# Minibinder design against a sigma factor-like helix-turn-helix protein

## The starting design

The starting design was a 92-residue minibinder of four helices, and modelling gave it no reliable position on its target, a sigma factor-like helix-turn-helix DNA-binding protein from Pseudomonadota. All structures and binding effects described here were computed, not measured in a laboratory.

Target sequence: LHSEGLHLALASLAERSQRIISSRWLAGDNAKTLPDLAAELGVSAERVRQIEPQAMKKMKTALLKSEQGEV

Starting binder: SEEDLMVMFFLYTDLVDDYIKKLARRRGERPSEEVEEKIRKAARKFARRNPKRARRFARLLKKAKKSKKARKELKKLRKSLGKDFEKEAKKL

Here is the predicted structure of the unmutated complex.
């Protein structure tokens, strides 16, 4: 949770992607709903649904570069 | 823990993504936002109910860069978890 690799991987993403991952995936039980996050970002909930998978993909790639690499 | 992060970013997203794609293929269109959120919640619950296999997934993922054996076992474990998750997700 607090590894330096996690922080660096997250920081390597665009700001919007950072907010999506932080608020929906890293916040645990305090994770925001799709509509709440969409309102914060100024976009539709559908747009967040489209962006979130890409943000997760980029995060996975960054984590593998810092910790495990590609398979 | 580091294992929890690996489970969160790799196992959960694999389970959700695979099942959403299967539904989209069967129905010819992407599931609604409501259905996708139910699938995401189900995946988190599934991983919590299967902590030993989720932790094994994370450990294998960490080893996969350096070990062909780990990559092979990871692929098998991912398939097994995916089949079990699909059985639970059909109840949605």
């Amino acid at each position: 949770l607090h590894s330096e690799g996690l922080h660096l991987a997250l920081a390597s993403l665009a700001e919007r992607s950072q907010r999506i991952i932080s608020s929906r995936w890293l916040a645990g039980d305090n994770a925001k709903t799709l509509p709440d996050l969409a309102a914060e970002l100024g976009v539709s909930a559908e747009r967040v649904r489209q962006i979130e998978p890409q943000a997760m993909k980029k995060m996975k790639t960054a984590l593998l570069k810092s910790e495990q690499g590609e398979v | 823990s580091e294992e929890d992060l690996m489970v969160m970013f790799f196992l959960y997203t694999d389970l959700v993504d695979d099942y959403i794609k299967k539904l989209a293929r069967r129905r010819g269109e992407r599931p609604s936002e409501e259905v996708e959120e139910k699938i995401r919640k189900a995946a988190r619950k599934f991983a919590r109910r299967n902590p030993k296999r989720a932790r094994r997934f994370a450990r294998l993922l960490k080893k996969a860069k350096k070990s062909k054996k780990a990559r092979k076992e990871l692929k098998k474990l991912r398939k097994s978890l995916g089949k079990d998750f699909e059985k639970e997700a059909k109840k949605l």

Mutations always refer to the binder. Each design was built from the current lead, at first the starting sequence, and compared with it.

## Helix 1 and the loop beyond it

Applied to the starting binder, T13→L, P31→V and E33→L were predicted to be neutral for binding. They put hydrophobic side chains in helix 1, the following loop and helix 2, but the binder still found no definite pose. The mutations were not kept.

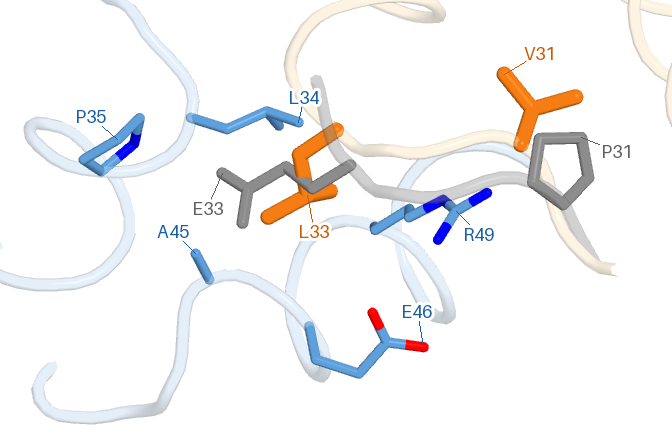
E33→L and P31→V near target L34, P35 and R49, with old side chains in gray, new ones in orange and target residues in blue, as in all the close-ups. These views use one predicted model apiece and draw its polar contacts as dashes; a bond that most other predictions lack is treated as absent in the text.

With T13→Y and S32→E introduced, the computed verdict was no change. An aromatic ring on helix 1 and an acid in the loop left the placement as uncertain as before, and both were dropped.

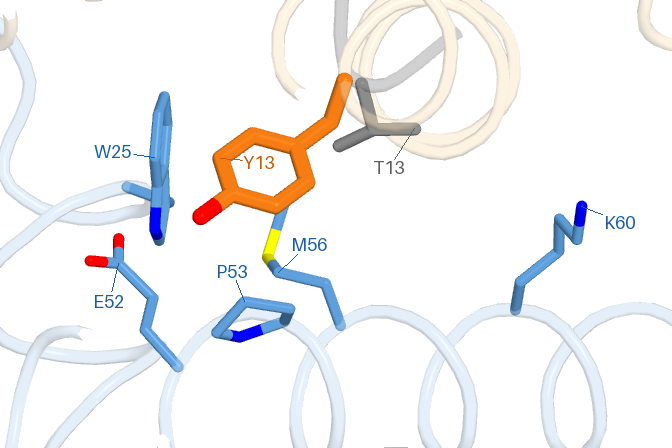
T13→Y with target W25, M56 and K60.

Predicted binding after M8→D, D14→L and L77→V remained comparable. The first two traded charged and hydrophobic character in helix 1, and the third shortened a side chain in helix 4. There was still no dependable interface to interpret, and the starting design stayed the current lead.

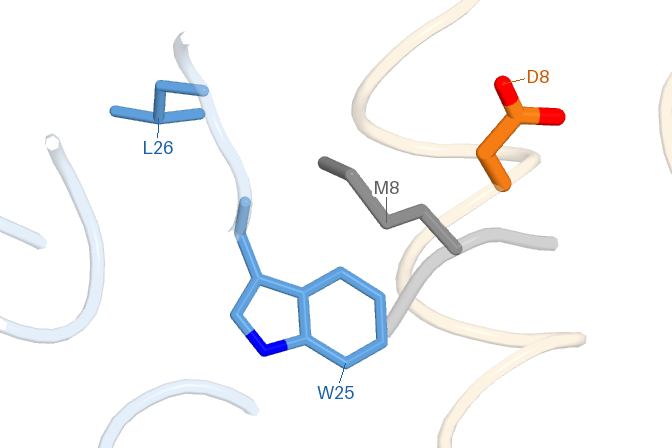
M8→D with target W25 and L26.

## Helix 2 and its neighbours

In silico, the affinity of the I20→K, E37→D design improved over the current lead. A defined pose appeared, in which D37 on helix 2 formed a salt bridge with target R24, lay against target T33 and hydrogen-bonded to the backbone of target L34. Aspartate, one carbon shorter than glutamate, may have held its charge at a better distance for these partners. K20 on helix 1 made no lasting target contact, though an indirect contribution could not be excluded. This design became the current lead.

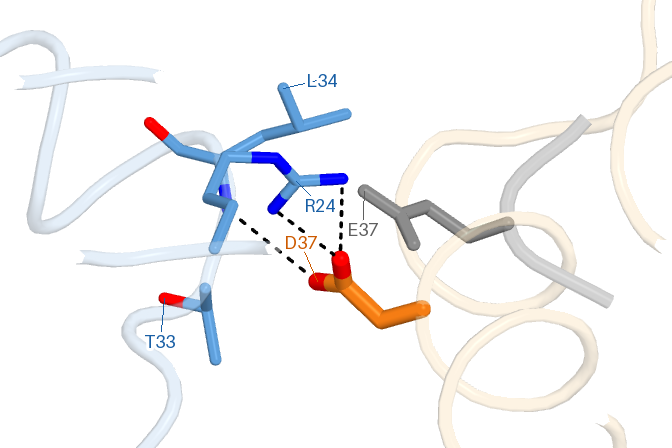
E37→D with target R24, T33 and L34.

Applied to this binder, F9→E, E33→D, R44→H and K62→R were predicted to be detrimental. The pose became uncertain again. Binder F9 had filled a hydrophobic patch of target W25, L26, M56, M59 and L63, where burying an acid would probably be costly. However, binder E33 had also touched target L34 and R49, binder R44 had touched target G28, and binder K62 had paired with target E67, so no single cause could be assigned.

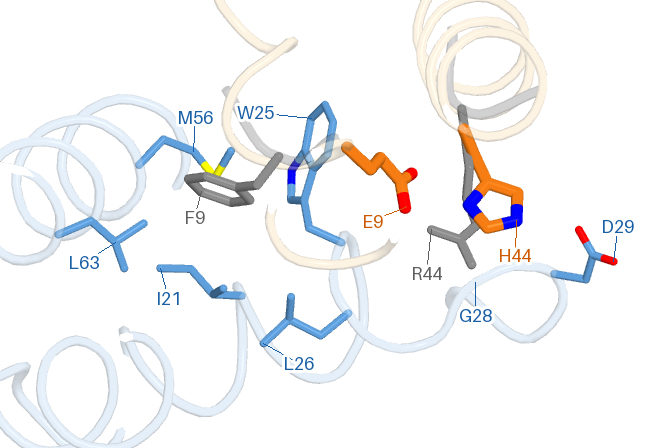
F9→E and R44→H with target W25, L26, G28, M56 and L63.

When D37→T and R44→T were introduced, the predicted verdict was impairment. This design also lacked a reliable pose. Threonine can hydrogen-bond but cannot replace the salt bridge from binder D37 to target R24, a plausible cause, although the long side chain that had reached target G28 was removed too.

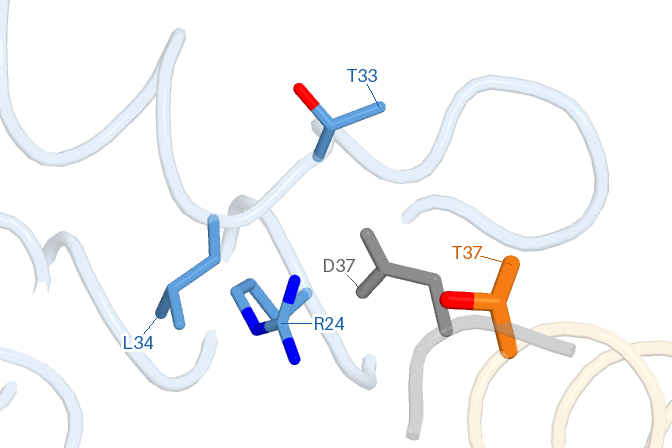
D37→T with target R24, T33 and L34.

Modelled binding after E33→V and K91→R improved. Binder V33 kept the glutamate's contacts with target L34 and R49 and added target P35. A compact nonpolar side chain likely suited that leucine and proline better than an acid did. Binder F9 also gained contact with target K60, while position 91 in helix 4 stayed clear of the target. Both mutations were carried forward.

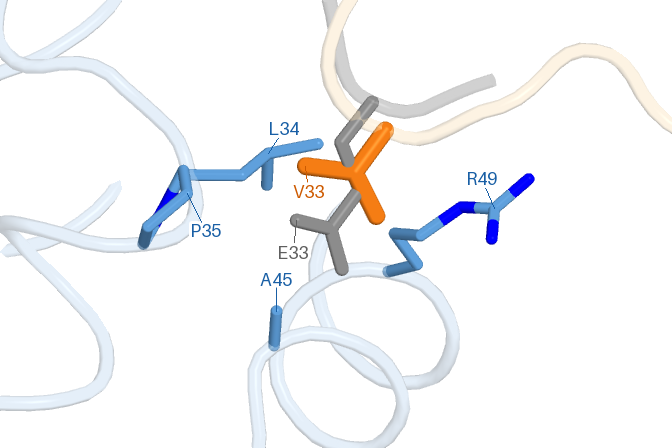
E33→V with target L34, P35, A45 and R49.

## Along helices 1 and 2

In silico, the affinity of the F10→L, E36→K design declined relative to the current lead. The smaller L10 still met target L63 and L64 but no longer reached target K60. Reversing the charge at binder position 36 broke a salt bridge with target R49 and may have repelled it. The whole pose shifted, and despite some new contacts, binder Y12 and T13 lost hydrogen bonds to the target. Either mutation could have been responsible.

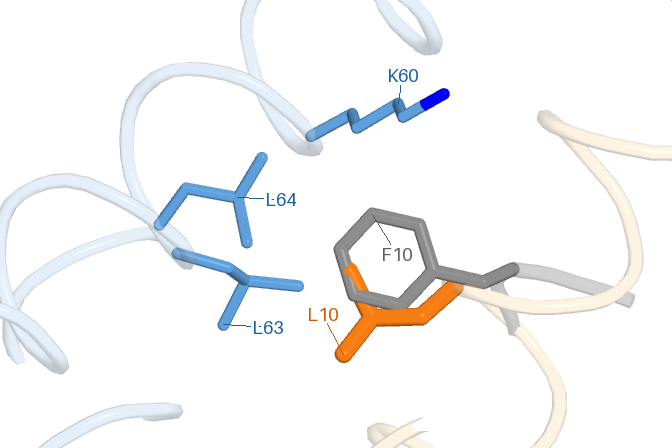
F10→L with target K60, L63 and L64.

Applied to the current lead, Y12→K, R30→E and K52→R were predicted to be beneficial. Like the tyrosine, binder K12 rested against target W25 and hydrogen-bonded to its backbone, so that contact did not require a ring. In the loop, R30→E gave up a salt bridge with target E46 but removed a positive charge from beside target R49, which may have been a favorable trade. Position 52 in helix 3 stayed off the interface. Contacts elsewhere were both gained and lost, leaving the source of the benefit unclear. All three mutations entered the current lead.

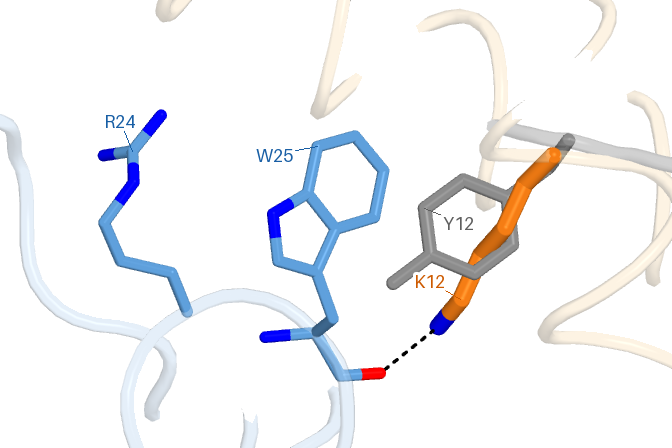
Y12→K with target R24 and W25.

With E2→S and V33→E introduced, the computed verdict was severe impairment. Binder E33 still touched target L34 and P35 but lost the valine's contact with target A45. This reversed part of an earlier favorable design and again suggested that an acid suited this nonpolar spot poorly. Binder S2 also moved from target L6 toward target H2, and binder P31 and E36 lost contacts with target R49, so position 33 may not explain the whole drop.

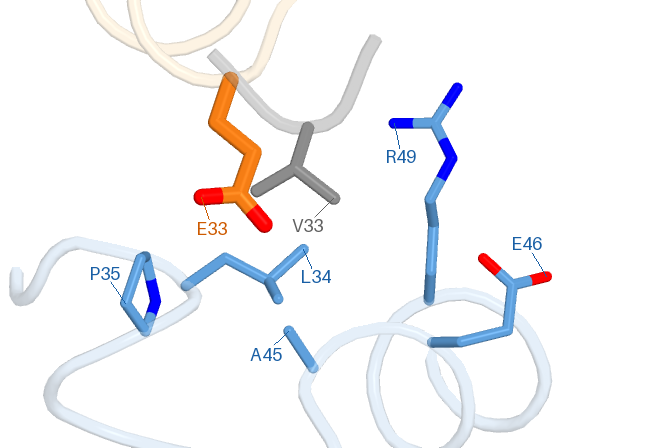
V33→E with target L34, P35, A45 and R49.

Predicted binding after T13→E, A24→R, V35→E and E36→A improved. Binder T13 had touched target W25 and M56. The glutamate left the tryptophan, kept the methionine and formed salt bridges with target K57 and K60, while binder D17 also paired with target K57. Matching these lysines with acids was the likeliest source of the gain, and the earlier leucine and tyrosine at position 13 told little because those designs had no settled pose.

Binder A36 still touched target R49, giving up the salt bridge but also removing an acid from near target E52. Binder positions 24 and 35 made no persistent target contact. The four mutations were carried forward together.

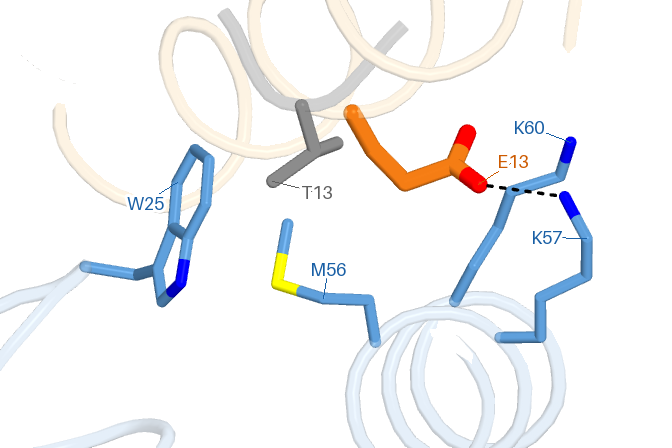
T13→E with target W25, M56, K57 and K60.

## Around target R24, W25 and K57

In silico, the affinity of the K12→L, P31→Y, D37→K and K65→D design fell far below that of the current lead. No reliable pose remained. Lysine at binder position 37 would put a positive charge where aspartate had paired with target R24, and leucine at 12 has no side-chain donor for the backbone of target W25. Binder P31 and K65 had only grazed the target, making them less obvious suspects.

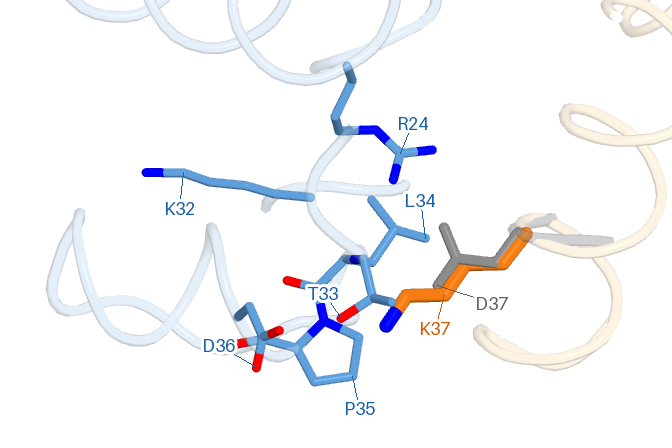
D37→K, with the variant laid onto the earlier design's pose, beside target R24, T33 and L34.

Applied to the current lead, E2→Q, V16→M and R40→L were predicted to be detrimental. Binder Q2 stayed against target L6 but lost the hydrogen bond to target H7. Binder M16 still touched target W25, and binder L40 kept the contacts with target R24 and W25 while removing a close pairing of like charges. The salt bridge from binder R44 to target D29 disappeared, while contacts formed around target R49. These mixed changes did not clearly explain the decline.

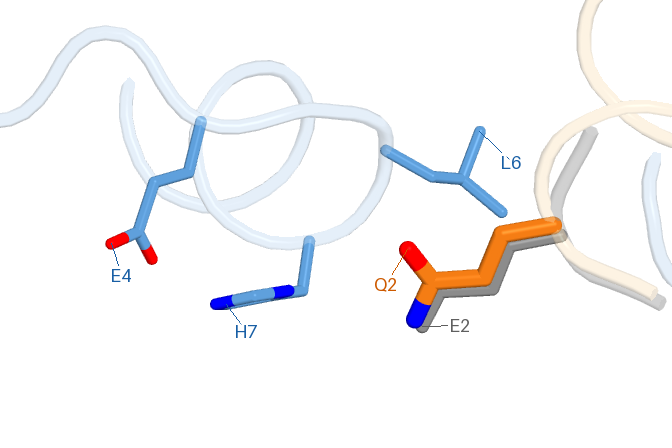
E2→Q with target E4, L6 and H7.

When K12→L, D17→E and P31→D were introduced, the predicted verdict was impairment. Binder L12 touched target W25 but lost the hydrogen bond to its backbone. Binder E17 merely brushed target P53, and neither it nor binder E13 now paired with target K57. Binder D31 gained a salt bridge and a backbone hydrogen bond with target R49, but these gains in the loop apparently did not offset the losses along helix 1.

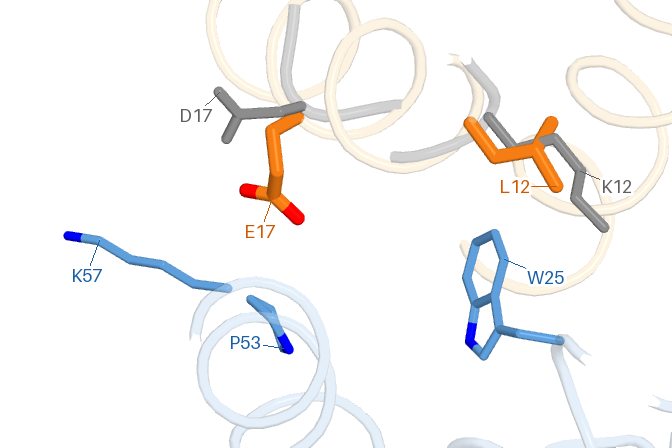
K12→L and D17→E with target W25, P53 and K57.

Modelled binding after V16→A and R27→G deteriorated sharply. The binder lost its defined position. Alanine may have been too small to cover target W25 as valine had. Binder R27 had made no regular target contact, but glycine could have destabilized the end of helix 1, so a structural cause was also possible.

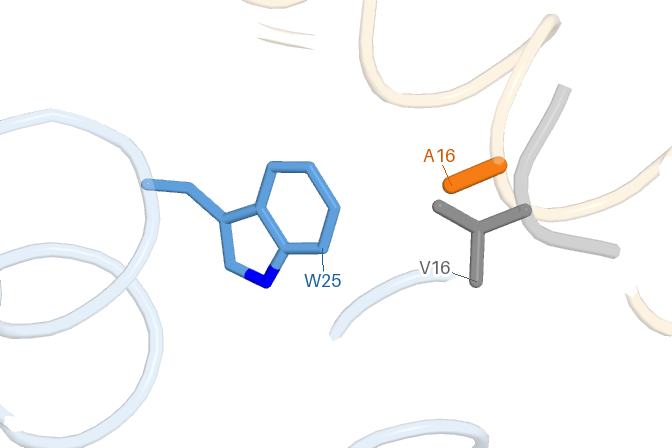
V16→A with target W25.

In silico, the affinity of the D17→N, D37→L design declined steeply relative to the current lead. The pose was again unresolved. Both mutations removed an acid from a salt bridge, binder D17 with target K57 and binder D37 with target R24. Leucine also could not supply the side-chain hydrogen bond to the backbone of target L34.

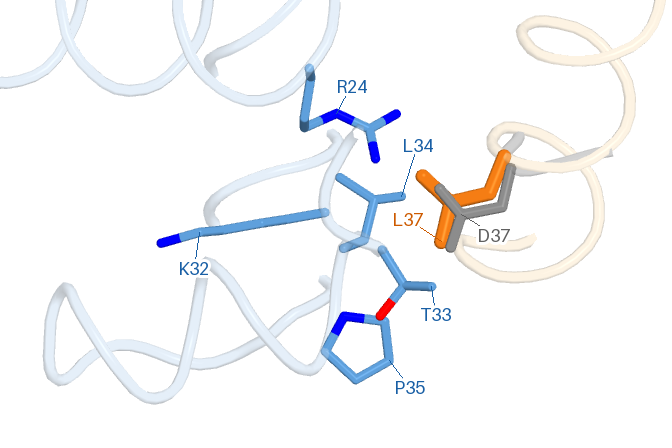
D37→L, with the variant laid onto the earlier design's pose, beside target R24, T33 and L34.

Applied to the current lead, F9→M, K12→R, V16→I and D37→E were predicted to be strongly detrimental. Binder M9 kept target M56 and M59 and picked up L26, but lost I21, W25, K60 and L63, suggesting that a flexible chain filled the patch less well than a ring. Binder R12, I16 and E37 retained their predecessors' contacts, although binder V33 lost target P35. Their extra bulk may have disturbed the fit, but the contacts alone did not show this.

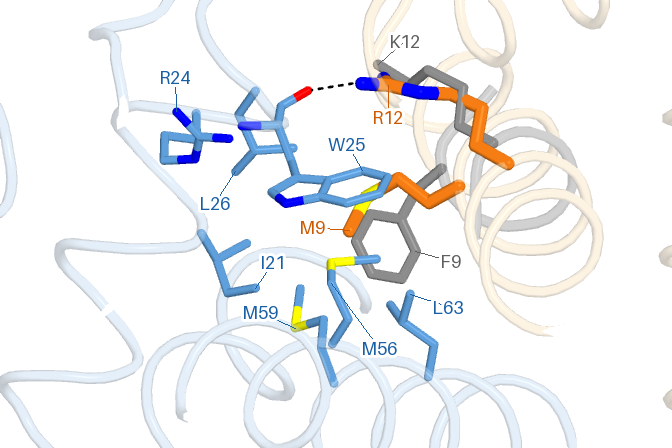
F9→M and K12→R with target I21, W25, M56, M59 and L63.

## What the target wants from a binder

The best design overall combined K20, D37, V33, R91, K12, E30, R52, E13, R24, E35 and A36 on the starting binder. It had a confidently modelled interface and was predicted to bind far better than the start.

Final binder: SEEDLMVMFFLKEDLVDDYKKKLRRRRGEEPSVEEADKIRKAARKFARRNPRRARRFARLLKKAKKSKKARKELKKLRKSLGKDFEKEAKRL

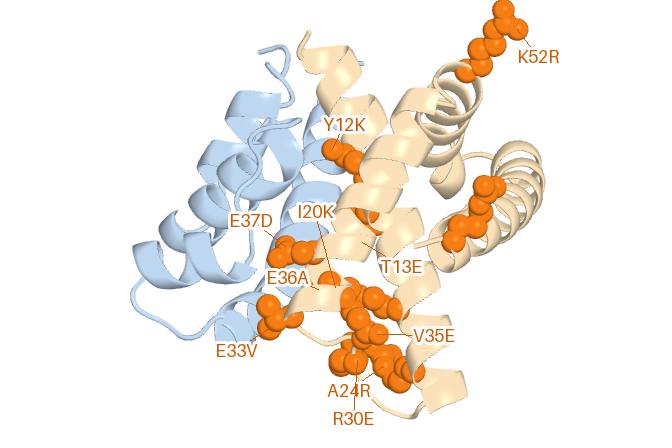
The whole final complex, with the target in pale blue, the binder in pale orange and side chains that differ from the start as orange spheres.

Because mutations always came in groups, the preferences at individual positions were inferences. On helix 1, the predictions favored aromatic side chains against the target's hydrophobic face: binder F9 among target I21, W25, M56, M59 and L63, and binder F10 beside target K60, L63 and L64. Around target W25, they favored valine at binder position 16 and a lysine at 12 that could hydrogen-bond to the backbone. Binder E13 and D17 supplied acids for target K57 and K60.

On helix 2, the predictions favored aspartate at 37, which engaged both target R24 and the backbone of target L34, and a small hydrophobic side chain at 33 against target L34, P35 and A45. Every design that replaced D37 fared worse, even one in which glutamate made the same contacts. At the edges, binder E2 hydrogen-bonded to target H7, and binder R44 and K62 paired with target D29 and E67.

The predictions argued against acids at binder positions 9 and 33, replacing either phenylalanine, resizing V16, and neutralizing or lengthening the aspartates at 17 and 37. Salt bridges to target R49 appeared dispensable, and designs that gained them while losing contacts elsewhere were predicted to bind less well.